The target is a TfoX N-terminal domain-containing protein from a Candidatus Rokubacteria bacterium.

Target sequence: MPAGAGVKWPPAPAALVRRFALATGRLRGVEARKMFGYPAVFVNGNMIAGLVRDRMAIRLAAGDRERFLVLPGATPFIAMKGRVMKQWAVVPPAMLKSPAQLGRWLTRALAHGRSLAPKPVRRSRAK

Starting nanobody, numbered sequentially along the chain: QVQLQESGGGLVQAGGSLRLSCTASGRTFSLAFMGWFRQAPGKDREFVAAILLSDGSTDNAGSVKGRFTISRDNAKNTVYLQMNSLKPEDTAVYYCAASLGGFPALEEFYDYWGQGTQVTVSS

Folding the sequences together gives this model.
């Protein structure tokens, strides 16, 4: 049953999934997973980027996050009830159309992920 | 606004099974998912499993896939963690957690936490 079957956790838009896969596919040493059907990438068990609904979220070191958030259209990742998620930001729509810019920030996210303590995560079999 | 109460922890032999329960009370209508995390002595807390409350779909950490199953009983506002084929490395304090939304594998997206229940697996 394709798009429109449920209202709670809809599939991400196909264009967003494709752009995410292309951008993250250039990263070396990451593990791709799906979390409740949404693509995400990990390094050493730490998530560095992923999709939620129609947005792409990216995990950055504090200084990089500060610089990211001054970009036009970038916002903090705000969970339901207004909770700001530290280390996380939402990729602006314009950046999703700029592979070079997105790639540079994903490289920063990968470096940050590699600096975090490894977490014991076994790979899920992706479909 | 949400309280979580775990039960079912204890001492079990390697290869054995245990079922943890977590009952949610209070204003549970806004919860998007619930999950289980665990923390072994001297280690960071890690994701174990999560369940979407809307349709019952689940996901598990790879280290417990095939051995642990998360499930729910909506009538009782209760989530379960069935732990089979237990190993000494599963020894930890297990925490139930509930979230208003976000990424289910990341603890920073969980808004409410139980006090934890000890699981000890003897070799």
């Amino acid at each position: 049953m394709p798009a429109g079957a449920g209202v709670k956790w809809p599939p991400a838009p196909a264009a967003l999934v494709r752009r995410f896969a292309l951008a993250t596919g250039r990263l070396r040493g990451v593990e791709a997973r799906k979390m409740f059907g949404y693509p995400a990438v990990f390094v050493n068990g730490n998530m560095i980027a992923g999709l939620v609904r129609d947005r792409m979220a990216i995990r950055l070191a504090a200084g990089d996050r500060e610089r990211f958030l001054v970009l036009p259209g970038a916002t903090p990742f705000i969970a339901m009830k207004g909770r700001v998620m530290k280390q996380w930001a939402v990729v602006p729509p314009a950046m999703l159309k700029s592979p070079a810019q997105l790639g540079r920030w994903l490289t920063r996210a990968l470096a940050h992920g590699r600096s975090l303590a490894p977490k014991p995560v076994r790979r899920s079999r992706a479909k | 606004q949400v309280q979580l109460q775990e039960s079912g922890g204890g001492l079990v032999q390697a290869g054995g099974s245990l079922r943890l329960s977590c009952t949610a009370s209070g204003r549970t209508f806004s919860l998007a998912f619930m999950g289980w995390f665990r923390q072994a002595p001297g280690k960071d807390r890690e994701f174990v499993a999560a369940i979407l409350l809307s349709d019952g779909s689940t996901d598990n950490a790879g280290s417990v896939k095939g051995r642990f199953t998360i499930s729910r009983d909506n009538a009782k506002n209760t989530v379960y963690l069935q732990m089979n084929s237990l190993k000494p490395e599963d020894t930890a304090v297990y925490y139930c957690a509930a979230s208003l939304g976000g990424f289910p594998a990341l603890e920073e997206f969980y808004d409410y936490w139980g006090q934890g229940t000890q699981v000890t697996v003897s070799s």

All structures and changes in binding were predicted by computer, and none was measured in the laboratory.

The first trial combined Ser54Arg in the nanobody's CDR2 with Phe103Ile in CDR3, and predicted binding was much weaker. Ser54 had rested against the target's Lys8, while Phe103 had filled a largely hydrophobic pocket formed by target residues Met47, Gly50, Leu51, Val52, Ala57, Phe77 and Trp88. The variant could not be placed reliably. An arginine beside a lysine and a smaller side chain in the pocket were both plausible liabilities.

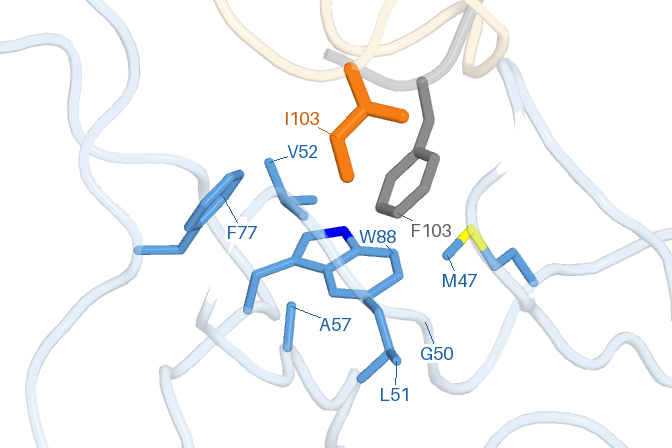
Phe103Ile among target residues including Met47, Val52, Phe77 and Trp88, with the old side chain gray, the new one orange and the target's residues blue. Dashes in these pictures mark polar contacts in a single prediction; the discussion ignores those that don't recur across predictions.

Ala50Leu, in CDR2, gave a poorer predicted binder. The alanine's methyl group had touched the target's Phe36. No dependable binding mode emerged for the leucine variant, so crowding against that ring was only a possible explanation.

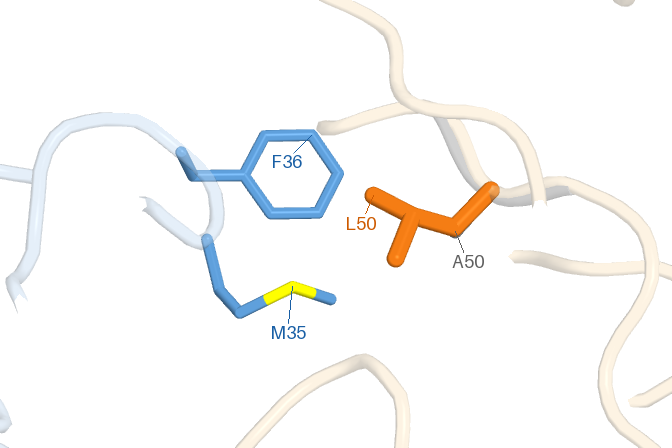
Ala50Leu near the target's Met35 and Phe36, with the variant laid onto the earlier design's pose.

With Phe103Asn, predicted affinity decreased sharply. The model found no convincing complex, but this mutation stood alone and so showed that position 103 mattered. A small polar amide was presumably a poor substitute for an aromatic ring among nonpolar side chains.

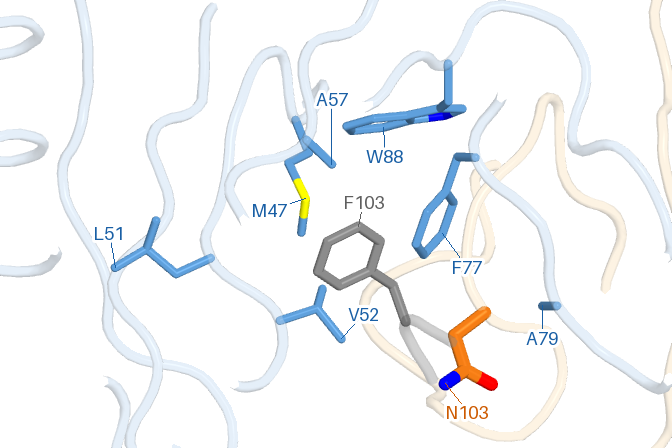
Phe103Asn with target residues including Met47, Leu51, Val52, Phe77 and Trp88.

Ser30Thr in CDR1, together with Glu108Arg in CDR3, made the nanobody far less likely to bind, by the model. Ser30 had only grazed the target's Met80 and Lys81, whereas Glu108 had hydrogen-bonded to the target's Trp88. Reversing a charge near basic target residues seemed the likelier cause, although the mutations were not separated and the variant's placement was uncertain.

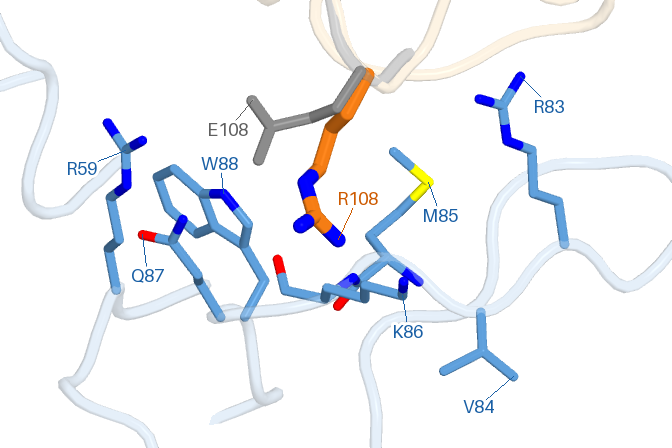
Glu108Arg near the target's Arg59, Arg83, Lys86 and Trp88, with the variant laid onto the earlier design's pose.

Asp55Arg, in CDR2, produced a far better predicted binder, which became the incumbent, the design to beat. The aspartate had made no lasting contact, but the arginine hydrogen-bonded to the backbone of the target's Trp9 and Phe36. Its long side chain could donate bonds to carbonyl oxygens, as a carboxylate could not, and probably tied the two target loops together. The binder's Ala105 left the target's Met35, but CDR1 engaged the target's N-terminus: Thr28 met Ala3 and formed a backbone hydrogen bond with Gly4, and Phe29 lay against Met1.

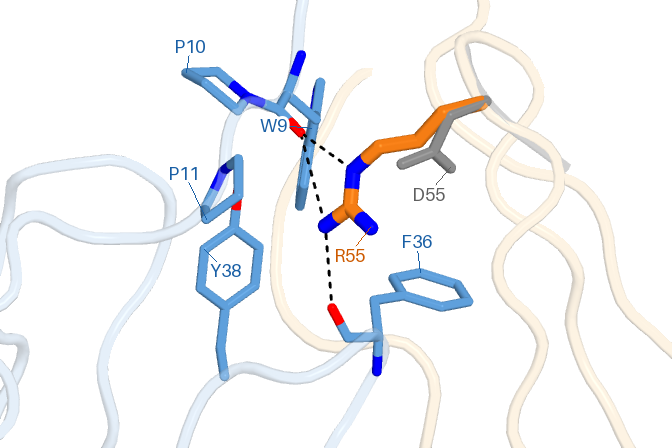
Asp55Arg with the target's Trp9, Pro10, Phe36 and Tyr38, with the old binder laid onto the new pose.

Ser57Arg, also in CDR2, left predicted affinity essentially unchanged and was not kept. Like the serine, the arginine lay against the target's Phe36, and it added a hydrogen bond to that residue's backbone. However, the binder's Arg55 lost its own bond there, and binder residues Thr28 and Asn77 lost bonds to the target's N-terminus. Gain and losses apparently cancelled.

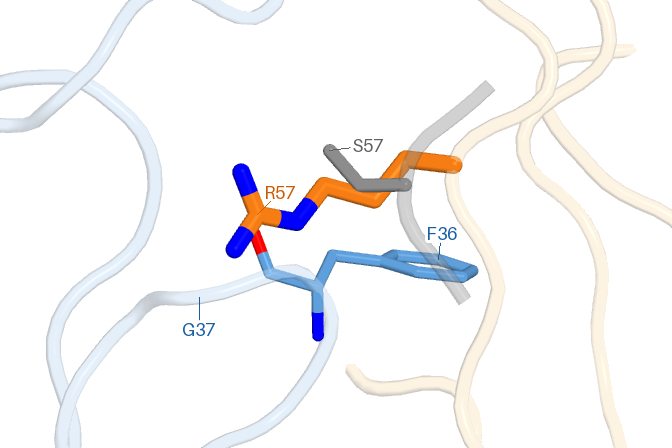
Ser57Arg beside the target's Phe36 and Gly37.

The next trial paired Ser30Arg with Leu31Val in CDR1. Predicted binding was stronger, and both passed into the new incumbent. Ser30 had by then only skimmed the target's Val7, whereas Arg30 reached Met80. Position 31 stayed in light contact with the target's N-terminal segment, and the binder's Thr28 and Phe29 lost backbone bonds to its Gly4. The Met80 contact may have helped, but neither mutation could be credited alone.

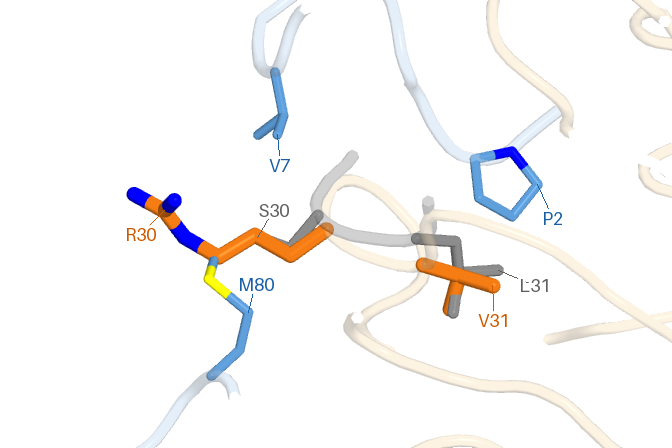
Ser30Arg and Leu31Val with the target's Pro2, Val7 and Met80.

Predicted affinity decreased with Ser57Tyr. The tyrosine kept the serine's contact with the target's Phe36, and the binder's Tyr112 gained a hydrogen bond to the target's Lys81, but binder Arg30 left target Met80. As with arginine at 57, the binder's Arg55 lost its bond to the Phe36 backbone. Tyrosine supplied no replacement, which may explain why it fared worse.

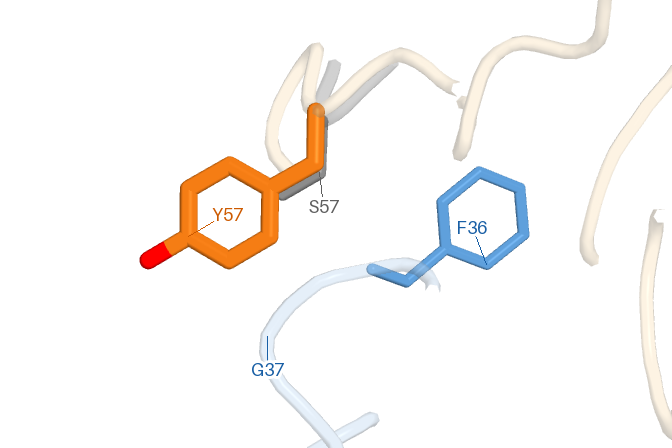
Ser57Tyr beside the target's Phe36 and Gly37.

Leu100Gly, in CDR3, made the design more likely to bind, by the model, and was carried forward. The leucine had pressed against the target's Met80 and Lys81, while glycine merely brushed Met80. Elsewhere, the binder's Asp111 gained contact with Met80, its Ala32 met the target's Val7, and its Asp59 formed a salt bridge with the target's Arg33. Binder residues Arg30 and Phe103 gave up contacts with Met80 and Phe77, respectively. Removing a side chain perhaps let the loops settle more comfortably.

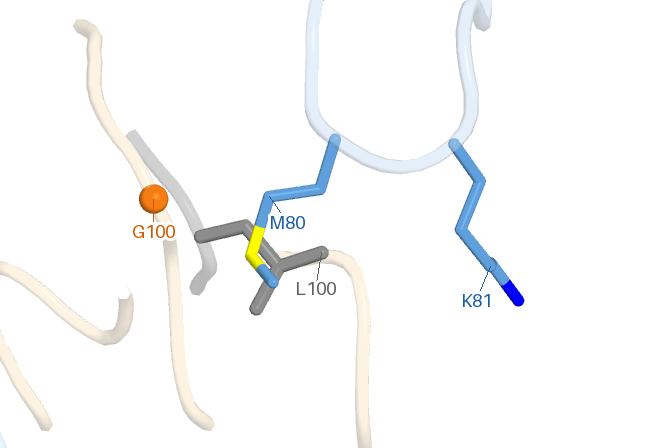
Leu100Gly with the target's Met80 and Lys81.

Ala32Ser in CDR1 and Gly102Asn in CDR3 together yielded a much poorer predicted binder. Ser32 retained the alanine's contact with the target's Trp9 but not with Val7. Gly102 had sat lightly by the target's Trp9, Val52 and Phe77, and Asn102 leaned on Phe77. The binder's Phe103 gained Phe77 but lost Trp88, and its Ser57 and Asp59 lost the target's Phe36 and Met35. Either polar substitution could have disturbed these nonpolar surroundings.

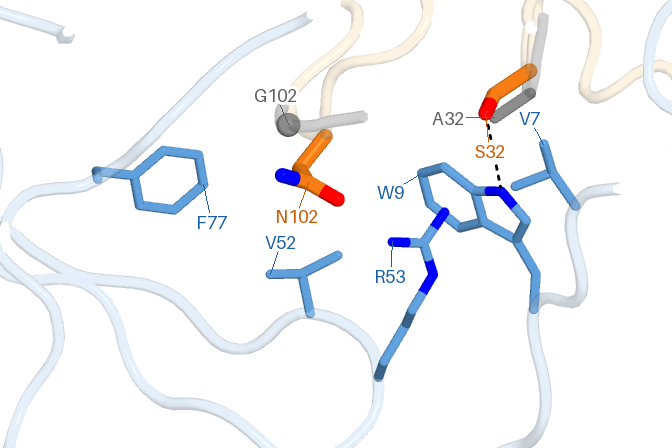
Ala32Ser and Gly102Asn with target residues including Val7, Trp9, Val52 and Phe77.

Predicted binding was about the same after Leu53Phe in CDR2, and the incumbent stayed. The ring extended the leucine's contact with the target's Ala3 to Gly4. The binder's Phe29 and Ser54 gained contacts along the target's N-terminal segment, but its Asp59 lost the salt bridge to Arg33. The extra contacts brought no net benefit.

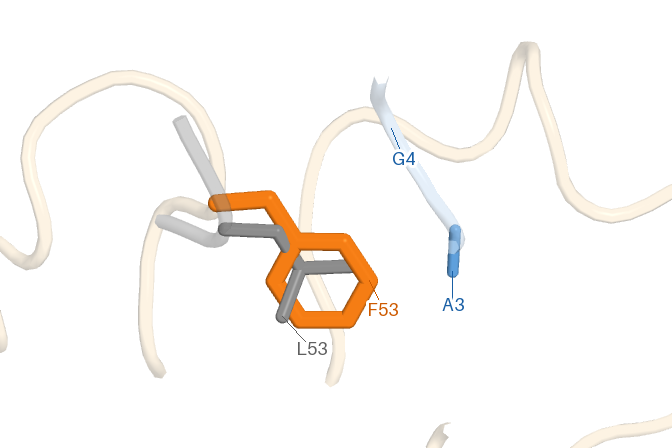
Leu53Phe against the target's Ala3 and Gly4.

Phe29Met in CDR1, combined with Asp111Asn in CDR3, weakened predicted binding. Met29 still touched the target's Met1 and bonded to the Gly6 backbone, but lost the backbone bond to Ala5. Asn111 stayed against the target's Met80 but, being neutral, could not keep the salt bridge to Arg83. The binder's Ala32 and Tyr112 also lost the target's Val7 and Lys81. The missing charge pair was a reasonable suspect, though it was not tested alone.

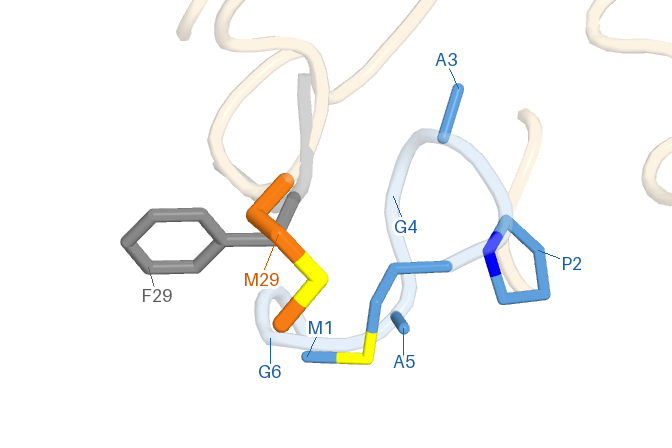
Phe29Met along the target's N-terminal residues Met1 to Gly6.

With Gly100Arg, the nanobody was less likely to bind, by the model. The arginine made fuller contact with the target's Met80 than glycine had, while the binder's Tyr112 lost both Met80 and Lys81. Since leucine had also done worse than glycine, bulk at position 100 seemed to interfere with the way neighboring residues met this loop.

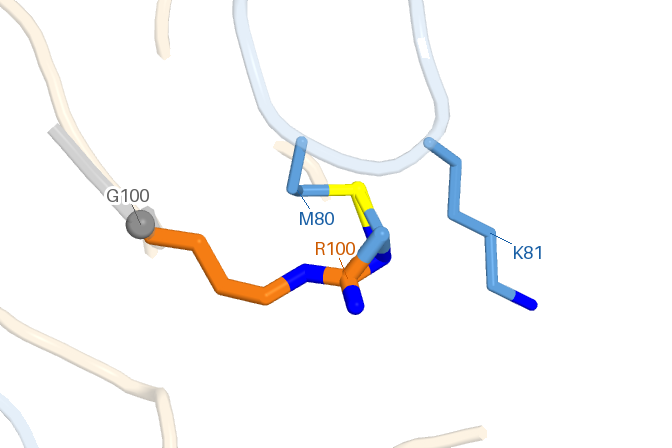
Gly100Arg with the target's Met80 and Lys81.

Gly102Leu caused a large decrease in predicted affinity. Leucine turned the glycine's glancing contacts with the target's Val52 and Phe77 into close ones. As in the Asn102 variant, the binder's Phe103 gained Phe77 and its Asp59 lost the target's Met35. These small shifts did not explain the size of the drop, but the loop may have needed glycine's compactness or backbone freedom.

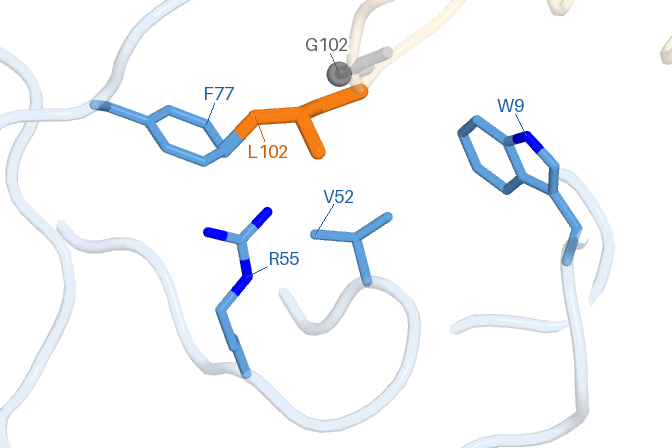
Gly102Leu with the target's Trp9, Val52, Arg55 and Phe77.

Phe33Ile in CDR1 was tried with Phe103Ile, and the result was a far poorer predicted binder. Ile33 preserved contact with the target's Trp9 and Phe36. Ile103 still touched the target's Met35, Met47 and Trp88 but no longer reached Gly50, Val52 or Ala57. An underfilled pocket would fit the earlier results at 103, although losing the ring at 33 may have contributed.

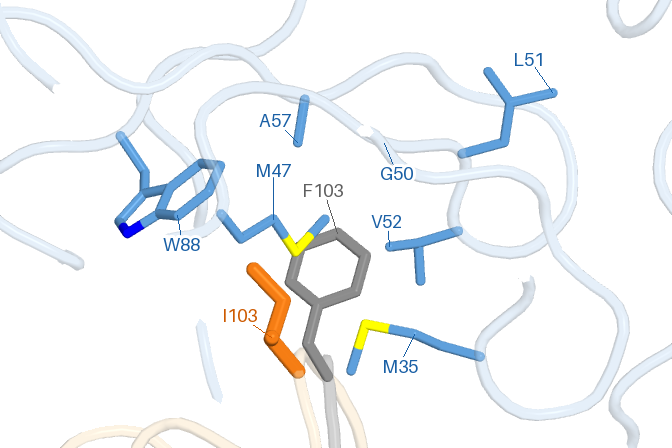
Phe103Ile with target residues including Met35, Met47, Val52, Ala57 and Trp88.

When Phe109Ile and Tyr112Thr were made together in CDR3, predicted binding became much weaker. Ile109 kept the target's Phe77 and Met85 but exchanged Trp88 for Ala79. Thr112 scarcely reached the target's Met80 and Lys81, against which the tyrosine had rested. The shorter, branched side chains probably covered this surface less well than the rings, though their separate effects were unknown.

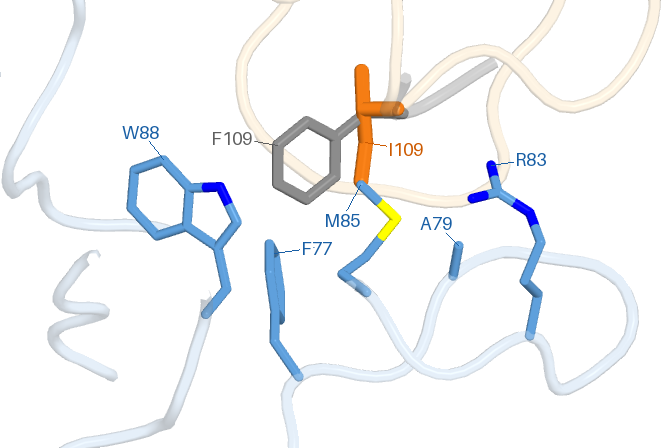
Phe109Ile with the target's Phe77, Ala79, Arg83, Met85 and Trp88.

The pair Phe33Tyr and Ala50Gly left the design far less likely to bind, by the model. Tyr33 held the target's Trp9 but lost Phe36, and Gly50 retained little of the alanine's contact with that same ring. The binder's Phe47 gained contact with Phe36, but its Ser57 lost it, and its Asp59 parted from the target's Arg33 and Met35. The added hydroxyl, the missing methyl or both apparently loosened the fit around Phe36.

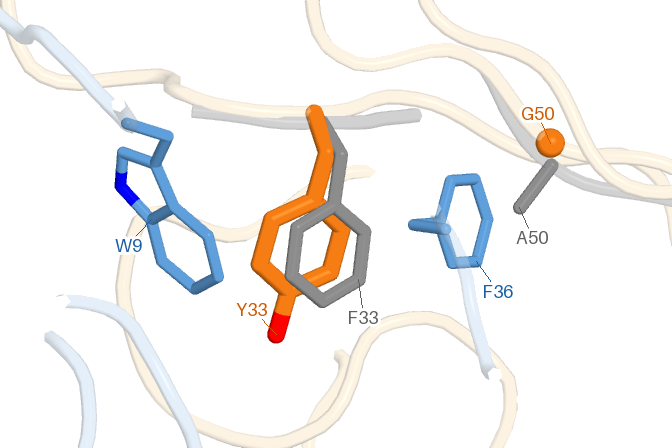
Phe33Tyr and Ala50Gly with the target's Trp9 and Phe36.

Predicted affinity decreased steeply with Leu52Arg in CDR2. The arginine kept the leucine's contacts with the target's Trp9 and Phe36 and added a hydrogen bond to the Trp9 backbone. However, the binder's Arg55 lost both of its backbone bonds, its Ser57 left Phe36, and its Arg38 came close to the like-charged Arg122 of the target. The new arginine seemed to displace a better-placed one.

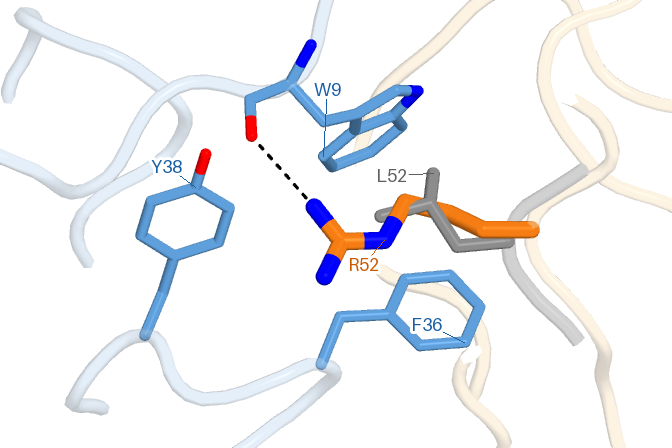
Leu52Arg with the target's Trp9, Phe36 and Tyr38.

The best design was therefore the incumbent established by Leu100Gly, which also carried Asp55Arg, Ser30Arg and Leu31Val. It was a far better predicted binder than the starting nanobody, and its interface was modelled with confidence.

Final sequence: QVQLQESGGGLVQAGGSLRLSCTASGRTFRVAFMGWFRQAPGKDREFVAAILLSRGSTDNAGSVKGRFTISRDNAKNTVYLQMNSLKPEDTAVYYCAASGGGFPALEEFYDYWGQGTQVTVSS

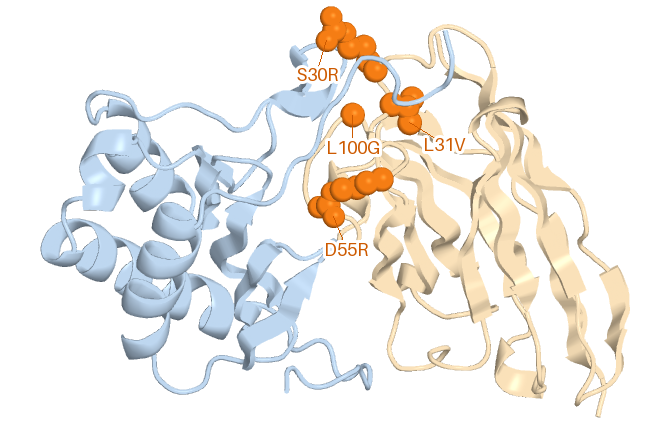
The whole final complex, with the target pale blue, the binder pale orange and the side chains that differ from the start as orange spheres.

The predictions favored a binder that gripped two main regions. At the target's hydrophobic pocket around Met47, Val52, Ala57 and Trp88, they favored phenylalanine at binder position 103, with glycine at 100 and 102. Beside it, they appeared to prefer rings at 109 and 112 and acidic residues at 108 and 111, the latter paired with the target's Arg83, although these positions were changed only in pairs. At the target's Trp9 and Phe36, they favored close nonpolar packing from the binder's Phe33, Ala50 and Leu52, with Arg55 bonding to the backbone of both target residues. The retained CDR1, with Arg30 and Val31, ran along the target's N-terminal segment. The changes to avoid, by these predictions, were a smaller or polar residue at 103, added bulk at 50, 100 or 102, and neighbors that cost Arg55 its hydrogen bonds without replacing them.